Biochemist: The target is a TIGR04141 family sporadically distributed protein from Gammaproteobacteria, possibly just one domain of it: MGRINSSLANIGVSELQFPGVYVWQEGEKAKIEAEGDYNIRASQMHGYHLLDKRLIKSNKSTSSVELCDLLSTEKQFIHVKHRKGGSAGLSHLFAQGSVAAEILLGDREFRKSARKVLGTFSNVAREIIPLDNFRSAEYEVVFLILGDDAASVKSNLPFFSKVNLVRAYDSLSQRGYSVKISAAAKVERP

The starting minibinder is: METKKEKRERFLRVAREKAEELNKRGKLSFFGLYLELSKEFPNFDYEERLEIVAEVMKEQYRKNQ

Predicted structure:
Amino acid sequence: MGRINSSLANIGVSELQFPGVYVWQEGEKAKIEAEGDYNIRASQMHGYHLLDKRLIKSNKSTSSVELCDLLSTEKQFIHVKHRKGGSAGLSHLFAQGSVAAEILLGDREFRKSARKVLGTFSNVAREIIPLDNFRSAEYEVVFLILGDDAASVKSNLPFFSKVNLVRAYDSLSQRGYSVKISAAAKVERP
Amino acid sequence: METKKEKRERFLRVAREKAEELNKRGKLSFFGLYLELSKEFPNFDYEERLEIVAEVMKEQYRKNQ
Repeated sequence: MGRINSSLANIGVSELQFPGVYVWQEGEKAKIEAEGDYNIRASQMHGYHLLDKRLIKSNKSTSSVELCDLLSTEKQFIHVKHRKGGSAGLSHLFAQGSVAAEILLGDREFRKSARKVLGTFSNVAREIIPLDNFRSAEYEVVFLILGDDAASVKSNLPFFSKVNLVRAYDSLSQRGYSVKISAAAKVERP
Repeated sequence: METKKEKRERFLRVAREKAEELNKRGKLSFFGLYLELSKEFPNFDYEERLEIVAEVMKEQYRKNQ
């Protein structure tokens, strides 16, 4: 436990300002904004490129892979997951981010396919990922947890989620990526 | 002919075997396990593949405690 918490201390919380995740009441039922709706809204409010559910062909995995949910013009790969999905959802989040970033670094054809998808947004978006001379040190992987607080998001993780985050951090930082975690607090829907 | 349930069970069994072997060599990682499984099961569902890889990585941590 203490060793995991010491390793966790090395993982920074992102300074990015993410919009809060909407909550509201429908009768006696508490509701929270779905991940997909959050991703669309965030992409419209902050200029992130919406890549949620966009699968990109990878030769290394012999199948298509999701690059991230939101890609910023500041070279941030943002992976989004609801806290309420629990340990399984968080483990999936960390696995997804790890796999995508490693494939992006090592698979030129994947970068070519990613550029085609980004090109549907703009020529500027396409160039966020160069085809050649990709330098992982210029990029950041951000794990964004919906429905938690940034000040306590690391300590609020279930034990095995802490383990998996540390594993993702160790692997990705060894490959040259910056890695951050963050949270989008619950806010009342207007 | 293999059903989806049978293929998932075989995938999980192979995932556990590959993870243990990779762990013995000090090479176990999310990407490494994902890549090995993708080679053997090229048409297995992406989301389910990630879920199983993540679960197997958790199991390997427990074994090493």

Structural biologist: All structures here are computed, and every verdict on binding comes from a predicted interface score rather than a measurement.

Biochemist: With the starting design as the baseline, what does R62->P in binder helix 3 do?

Structural biologist: It is predicted to destabilize the complex. Binder R62 rests against target F160, whereas proline keeps no lasting contact and the binder docks differently. Proline lacks arginine's reach and may also disturb the helix.

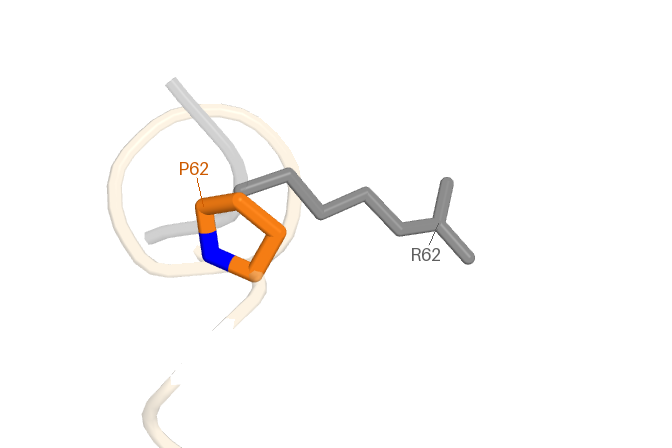
R62->P with the old binder laid onto the new pose, old side chain gray and new orange; target residues would be blue, but none is close enough to draw. Only one of the repeated predictions is pictured each time, with dashes for its possible hydrogen bonds; the discussion ignores those that don't recur across predictions.

Biochemist: What about F30->N, F31->Q and S38->L in helix 2?

Structural biologist: That variant is far inferior by the score and cannot be docked reliably. In the baseline, binder F30 lies against target A95, S98, N164 and A168, F31 against target E102 and I103, and S38 against target S61 and T62. Exchanging both rings for amides may remove too much nonpolar contact, but the substitutions cannot be judged separately.

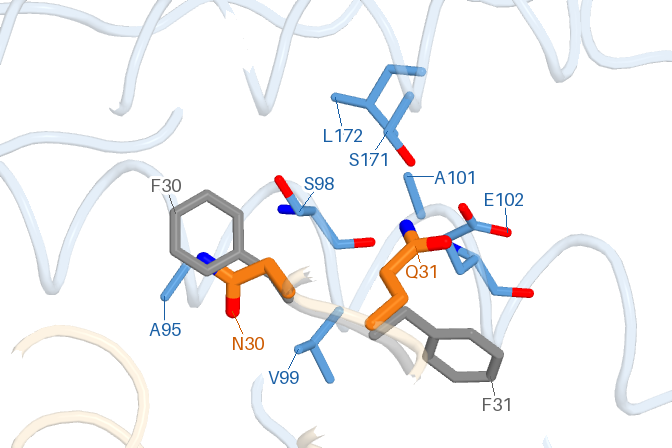
F30->N and F31->Q laid onto the earlier pose, near target A95, S98, V99 and E102.

Biochemist: And L35->D in helix 2, with R49->H and Y61->V in helix 3?

Structural biologist: Strong destabilization is predicted, with no dependable placement. Binder L35 meets target K60, R49 hydrogen-bonds to target S61 and S63, and Y61 covers target F159, F160 and V163. Shorter side chains may fall short of those partners.

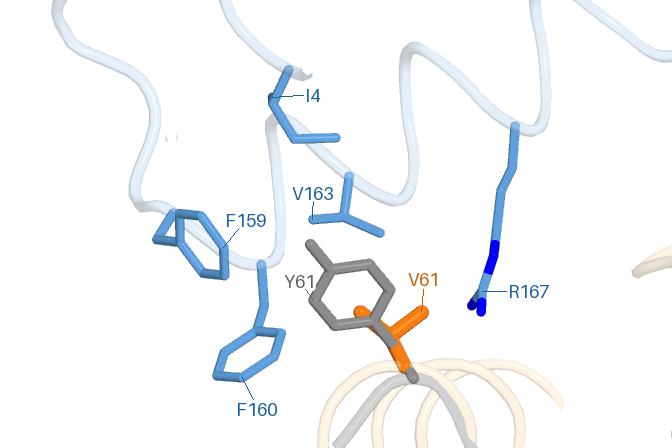
Y61->V laid onto the earlier pose, near target F159, F160, V163 and R167.

Biochemist: Suppose helix 2 gains just a hydroxyl, through F31->Y.

Structural biologist: The result is inferior by the score. Tyrosine keeps the contacts with target E102 and I103 but adds no hydrogen bond, while binder M57 loses its backbone bond to target R167. The extra bulk may subtly alter how the binder sits.

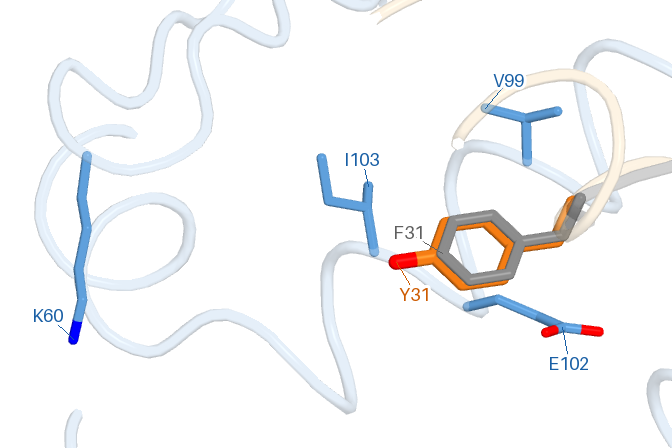
F31->Y beside target K60, V99, E102 and I103.

Biochemist: How do F30->D in helix 2 and Y46->K and K58->E in helix 3 fare?

Structural biologist: Together they are predicted to destabilize the complex. Binder D30 trades the ring's contacts for a salt bridge to target R167, and E58 touches target F160 as lysine did. Binder K46 keeps target L55 and meets S64, but gives up tyrosine's contacts with V65 and E66. Binder L50 also loses target A95, and M57 its bond to R167. The losses apparently outweigh the salt bridge.

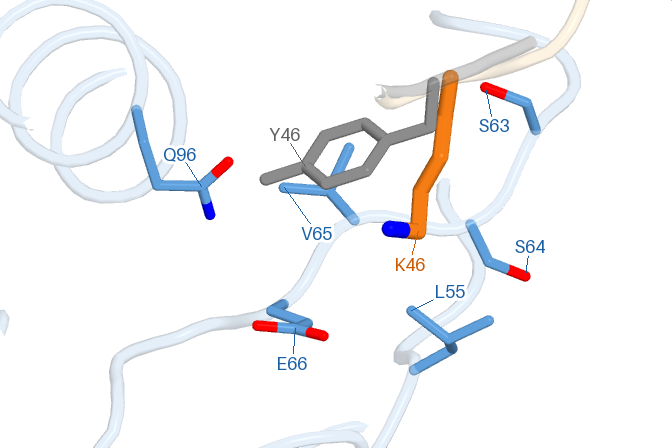
Y46->K beside target L55, S64, V65 and E66.

Biochemist: What does F31->I do?

Structural biologist: It is inferior by the score, and its placement is uncertain. Isoleucine is hydrophobic like phenylalanine, so that property alone seems insufficient beside target E102 and I103. Its branched shape may fit poorly.

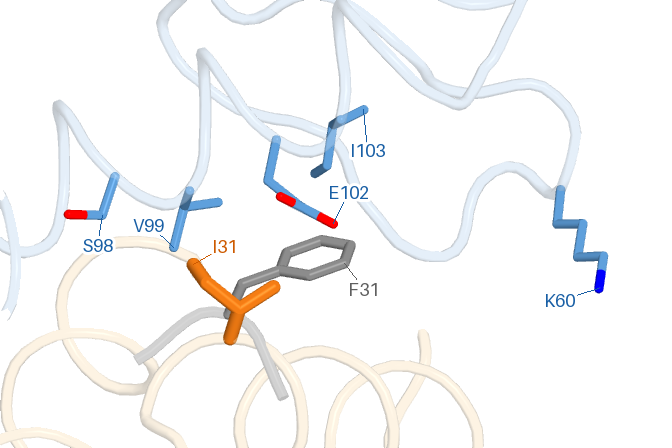
F31->I near target V99, E102 and I103.

Biochemist: Take F31->Q with L50->D and A54->V, the latter two in helix 3.

Structural biologist: The complex is predicted to be greatly destabilized, and no trustworthy pose emerges. Besides changing the ring beside target I103, this replaces binder L50, which nestles among target H92, A95 and Q96, and enlarges A54 beside target S91. Burying a carboxylate at 50 could be costly, though it is only one suspect.

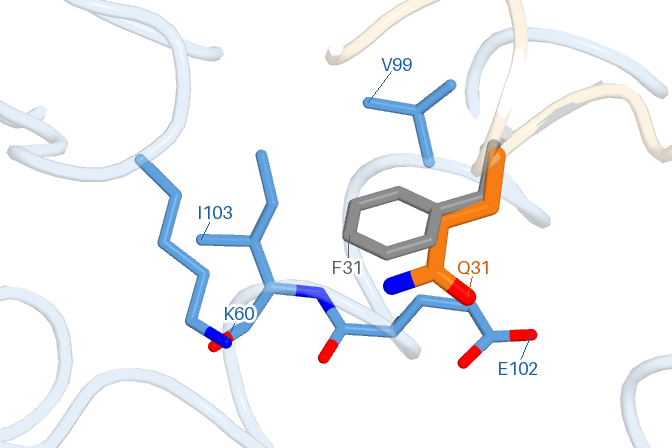
F31->Q laid onto the earlier pose, near target K60, V99, E102 and I103.

Biochemist: And removing a hydroxyl, with Y46->F?

Structural biologist: By the score it is far inferior, with no reliable docking. Binder Y46 lies against target L55, V65 and E66 and hydrogen-bonds to the E66 backbone. Phenylalanine cannot make that bond, which suggests that a ring here needs its polar anchor.

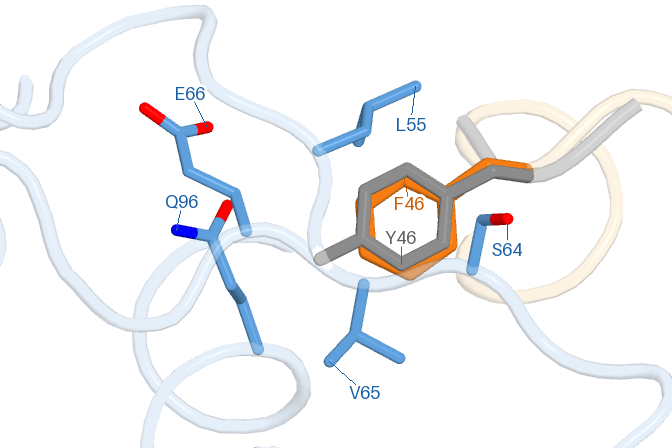
Y46->F near target L55, V65, E66 and Q96.

Biochemist: What happens with Y46->I, A54->F and R62->P, all in helix 3?

Structural biologist: They are predicted to destabilize the complex severely, leaving the pose unresolved. Isoleucine cannot bond to target E66, phenylalanine may crowd target S91, and the proline already cost the contact with target F160 on its own.

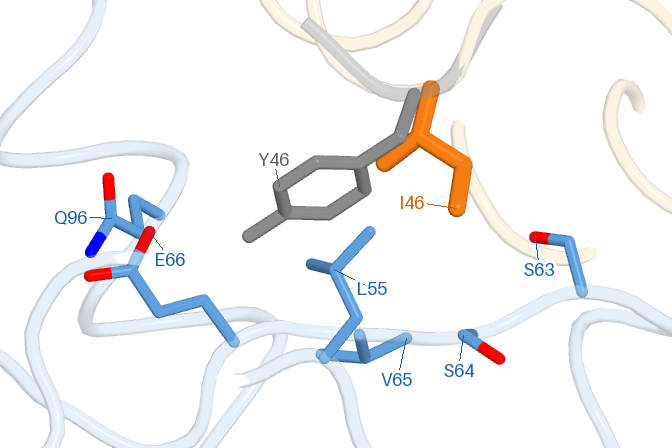
Y46->I laid onto the earlier pose, near target L55, V65 and E66.

Biochemist: How about L35->F, Y46->N and M57->P?

Structural biologist: This variant is inferior by the score and has no convincing placement. It changes the binder residues facing target K60, L55 and R167, respectively. Asparagine is much shorter than tyrosine, and proline could kink helix 3, but the cause is unresolved.

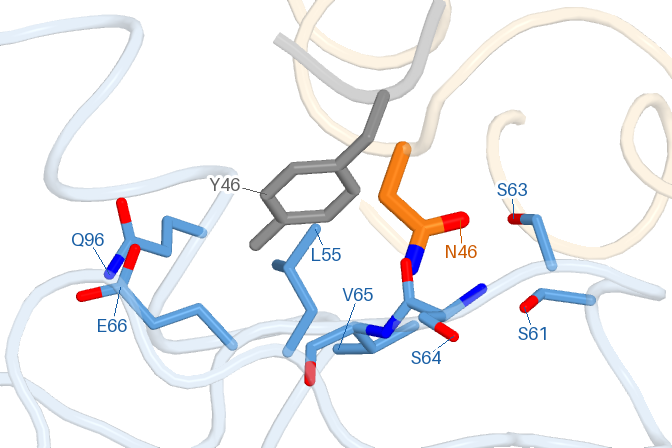
Y46->N laid onto the earlier pose, near target L55, V65 and E66.

Biochemist: What does the score say about F31->A?

Structural biologist: It is superior, and becomes the baseline. Alanine still touches target E102 but gives up I103, which binder L35 now reaches. Since tyrosine and isoleucine both fared worse, I infer that a small residue lets helix 2 settle more comfortably.

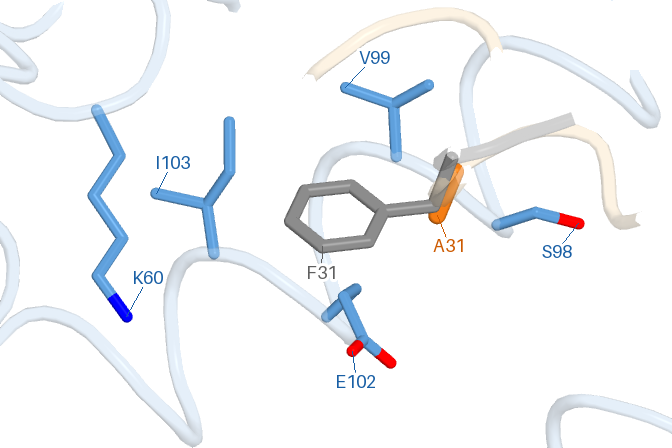
F31->A near target V99, E102 and I103.

Biochemist: On that baseline, what about Y46->P, K58->G and R62->L in helix 3?

Structural biologist: They are predicted to stabilize the complex, and all three carry forward. Binder L62 spreads over target F159, F160 and V163, a hydrophobic patch suited to leucine, where arginine met only F160. G58 merely grazes the target, and P46 gives up tyrosine's contacts.

The binder also shifts. Its S29 and the A31 backbone gain hydrogen bonds to target E102, F30 exchanges target N164 for R167, and Y34 leaves target S61. The tyrosine anchor at 46 is evidently dispensable in this arrangement, though no single substitution can take the credit.

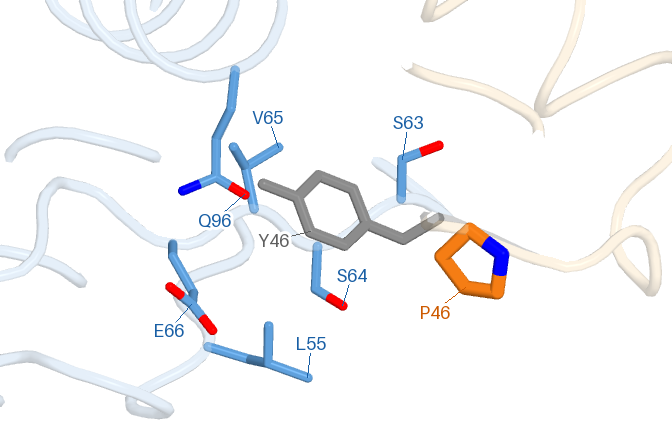
Y46->P near target L55, V65 and E66.

Biochemist: Next come L28->Q, in the loop before helix 2, and E55->D and E59->D in helix 3.

Structural biologist: The score is essentially unchanged, so the baseline stays. Binder Q28 hydrogen-bonds to target R167, which leucine only brushed. D59 sits closer against target F160, while D55 remains marginal. These contacts at the rim seem to add little overall.

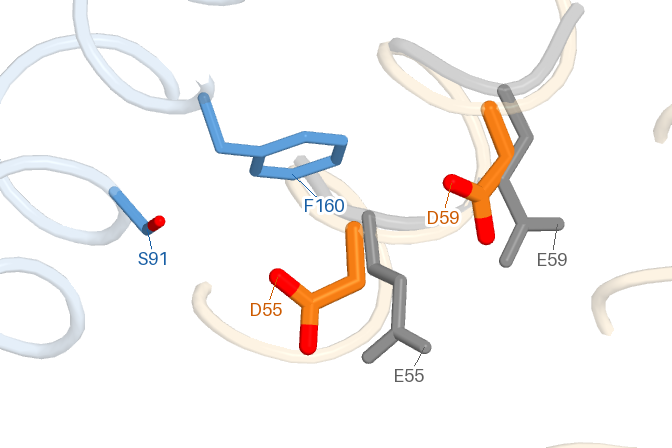
E55->D and E59->D near target S91 and F160.

Biochemist: And S29->V in that loop, together with F30->R and L50->E?

Structural biologist: That is far inferior by the score, with no credible pose. Valine cannot reproduce binder S29's hydrogen bond to target E102. Arginine at 30 could repel target R167, and glutamate at 50 brings charge against target A95. Any of these might contribute.

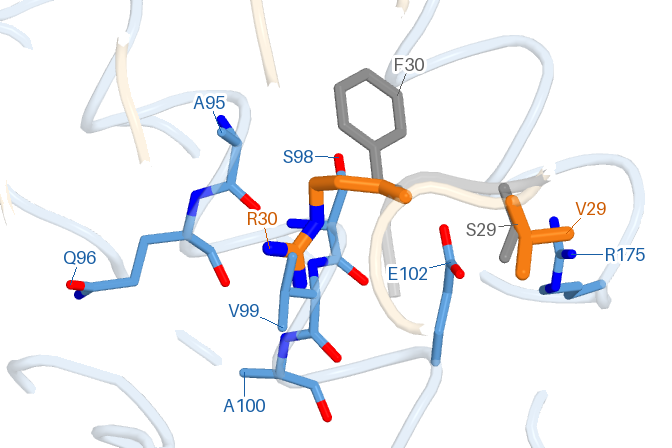
F30->R and S29->V laid onto the earlier pose, near target A95, S98, V99 and E102.

Biochemist: What does F30->D do by itself?

Structural biologist: It is neutral by the score and is not retained. The ring's contacts with target A95, A168 and S171 go, while aspartate hydrogen-bonds to target S98 and forms a salt bridge with R167. Binder A31 also gains target V99, and R49 bonds to target S63. Polar pairing seems to compensate for the lost nonpolar surface.

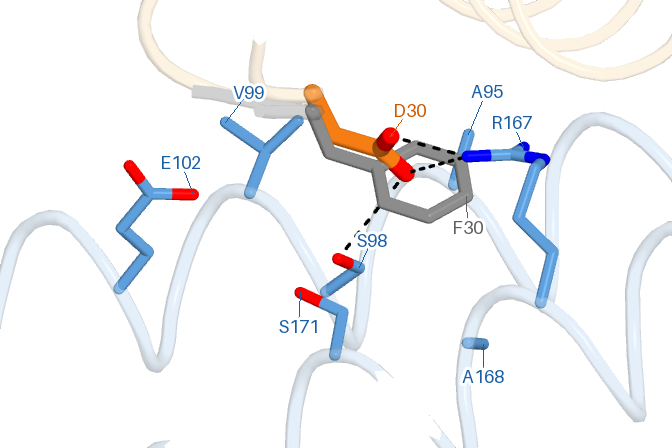
F30->D near target A95, S98 and R167.

Biochemist: Consider L35->I and S38->A in helix 2, with G58->A in helix 3.

Structural biologist: Predicted stability is about the same, and the baseline stands. Binder I35 meets target K60 instead of I103, and A38 replaces serine's bond to target S63 with a backbone bond to T62. A58 fits against target F160 and V163, but binder L62 loses F160. The exchanges appear to cancel.

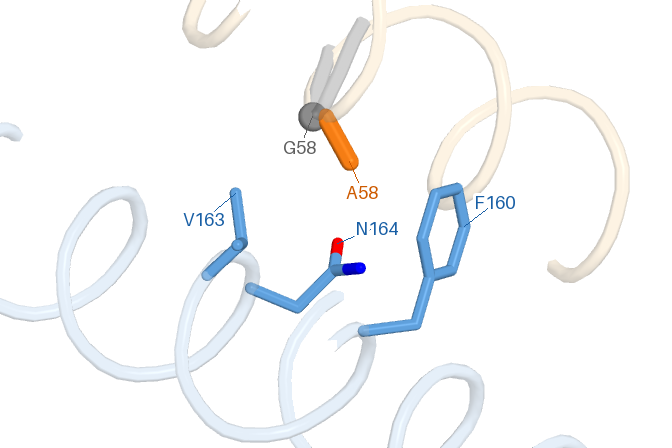
G58->A beside target F160, V163 and N164.

Biochemist: What if F30->D comes with L35->H and L50->I?

Structural biologist: The combination is superior by the score and becomes the baseline. Binder D30 pairs with target S98 and R167 again, and also contacts V99 and E102. H35 keeps leucine's contact with target I103 while adding a hydrogen bond to S63, suiting a spot that is partly polar. I50 retains target H92, A95 and Q96 and reaches the nonpolar V99.

Elsewhere, binder A31 gains target I103 and Y34 gains target S63 and S64, while E47 fits less closely against target H92. Since D30 alone was neutral, the gain probably needs one or both of its companions.

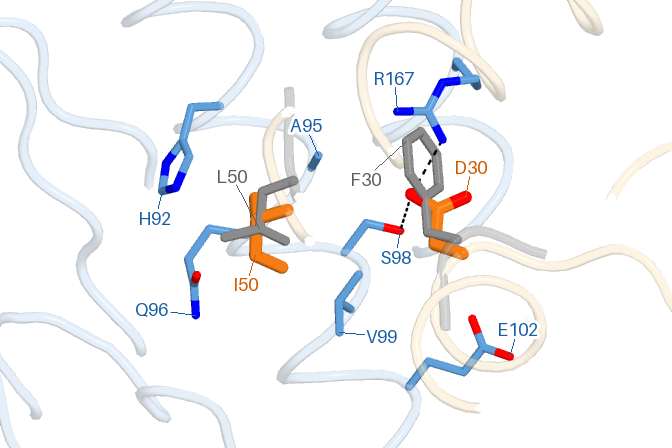
F30->D and L50->I near target H92, A95, S98, V99 and R167.

Biochemist: How about E55->F and M57->N in helix 3, with Q65->Y at the binder's C-terminus?

Structural biologist: They are predicted to destabilize the complex. Binder F55 settles against target F160, Y65 meets target R3 and I4, and S38 and P42 gain target S61 and T62, respectively. However, N57 only skims target R167, where methionine lay against it. Binder D30 also loses target V99, and A31 loses target I103 and its bond to E102. New peripheral contacts seem not to repay the central ones lost.

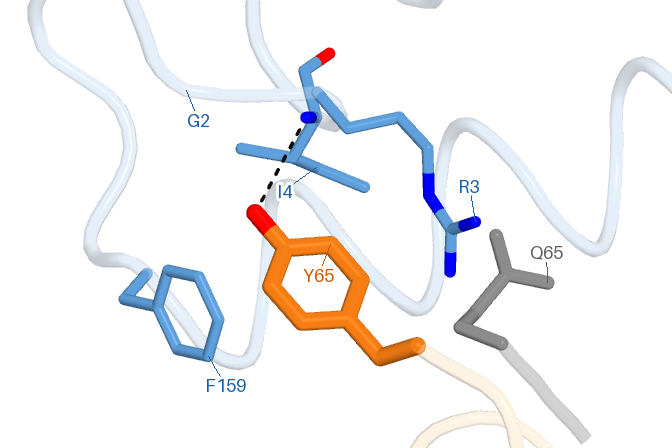
Q65->Y near target G2, R3, I4 and F159.

Biochemist: Which design is best overall?

Structural biologist: The one carrying F30->D, F31->A, L35->H, Y46->P, L50->I, K58->G and R62->L. It is far superior to the start by the score, and its interface is predicted with confidence.

Its sequence is: METKKEKRERFLRVAREKAEELNKRGKLSDAGLYHELSKEFPNFDPEERIEIVAEVMGEQYLKNQ

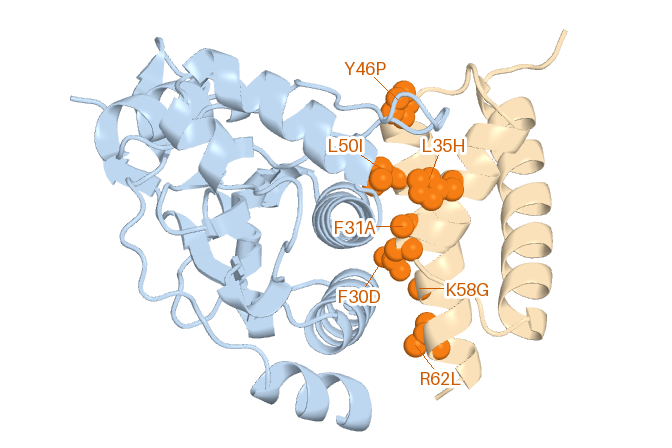
The final complex, with the target pale blue, the binder pale orange and side chains that differ from the start as orange spheres.

Biochemist: So what does this target want from a binder?

Structural biologist: In helix 2, the predictions favor a small residue at binder 31, whose backbone, along with binder S29, can hydrogen-bond to target E102. Position 30 accepts either phenylalanine or an aspartate paired with target S98 and R167. Binder Y34, H35 and S38 meet the target loop around S63 with side chains able to hydrogen-bond.

In helix 3, they favor aliphatic residues at binder 50, against target H92, A95, Q96 and V99, and at 62, against target F159, F160 and V163. Binder A54 sits by target S91, E47 bonds to target H92, and M57 and Y61 lie along target R167. Several of these preferences rest on grouped substitutions or modelled contacts alone.

The predictions argue against tyrosine or isoleucine at 31, proline at 62, and phenylalanine at 46 in the starting pose. More tentatively, avoid acids at 50, arginine at 30, and additions at the rim that come at the expense of contacts with target V99, E102 and I103.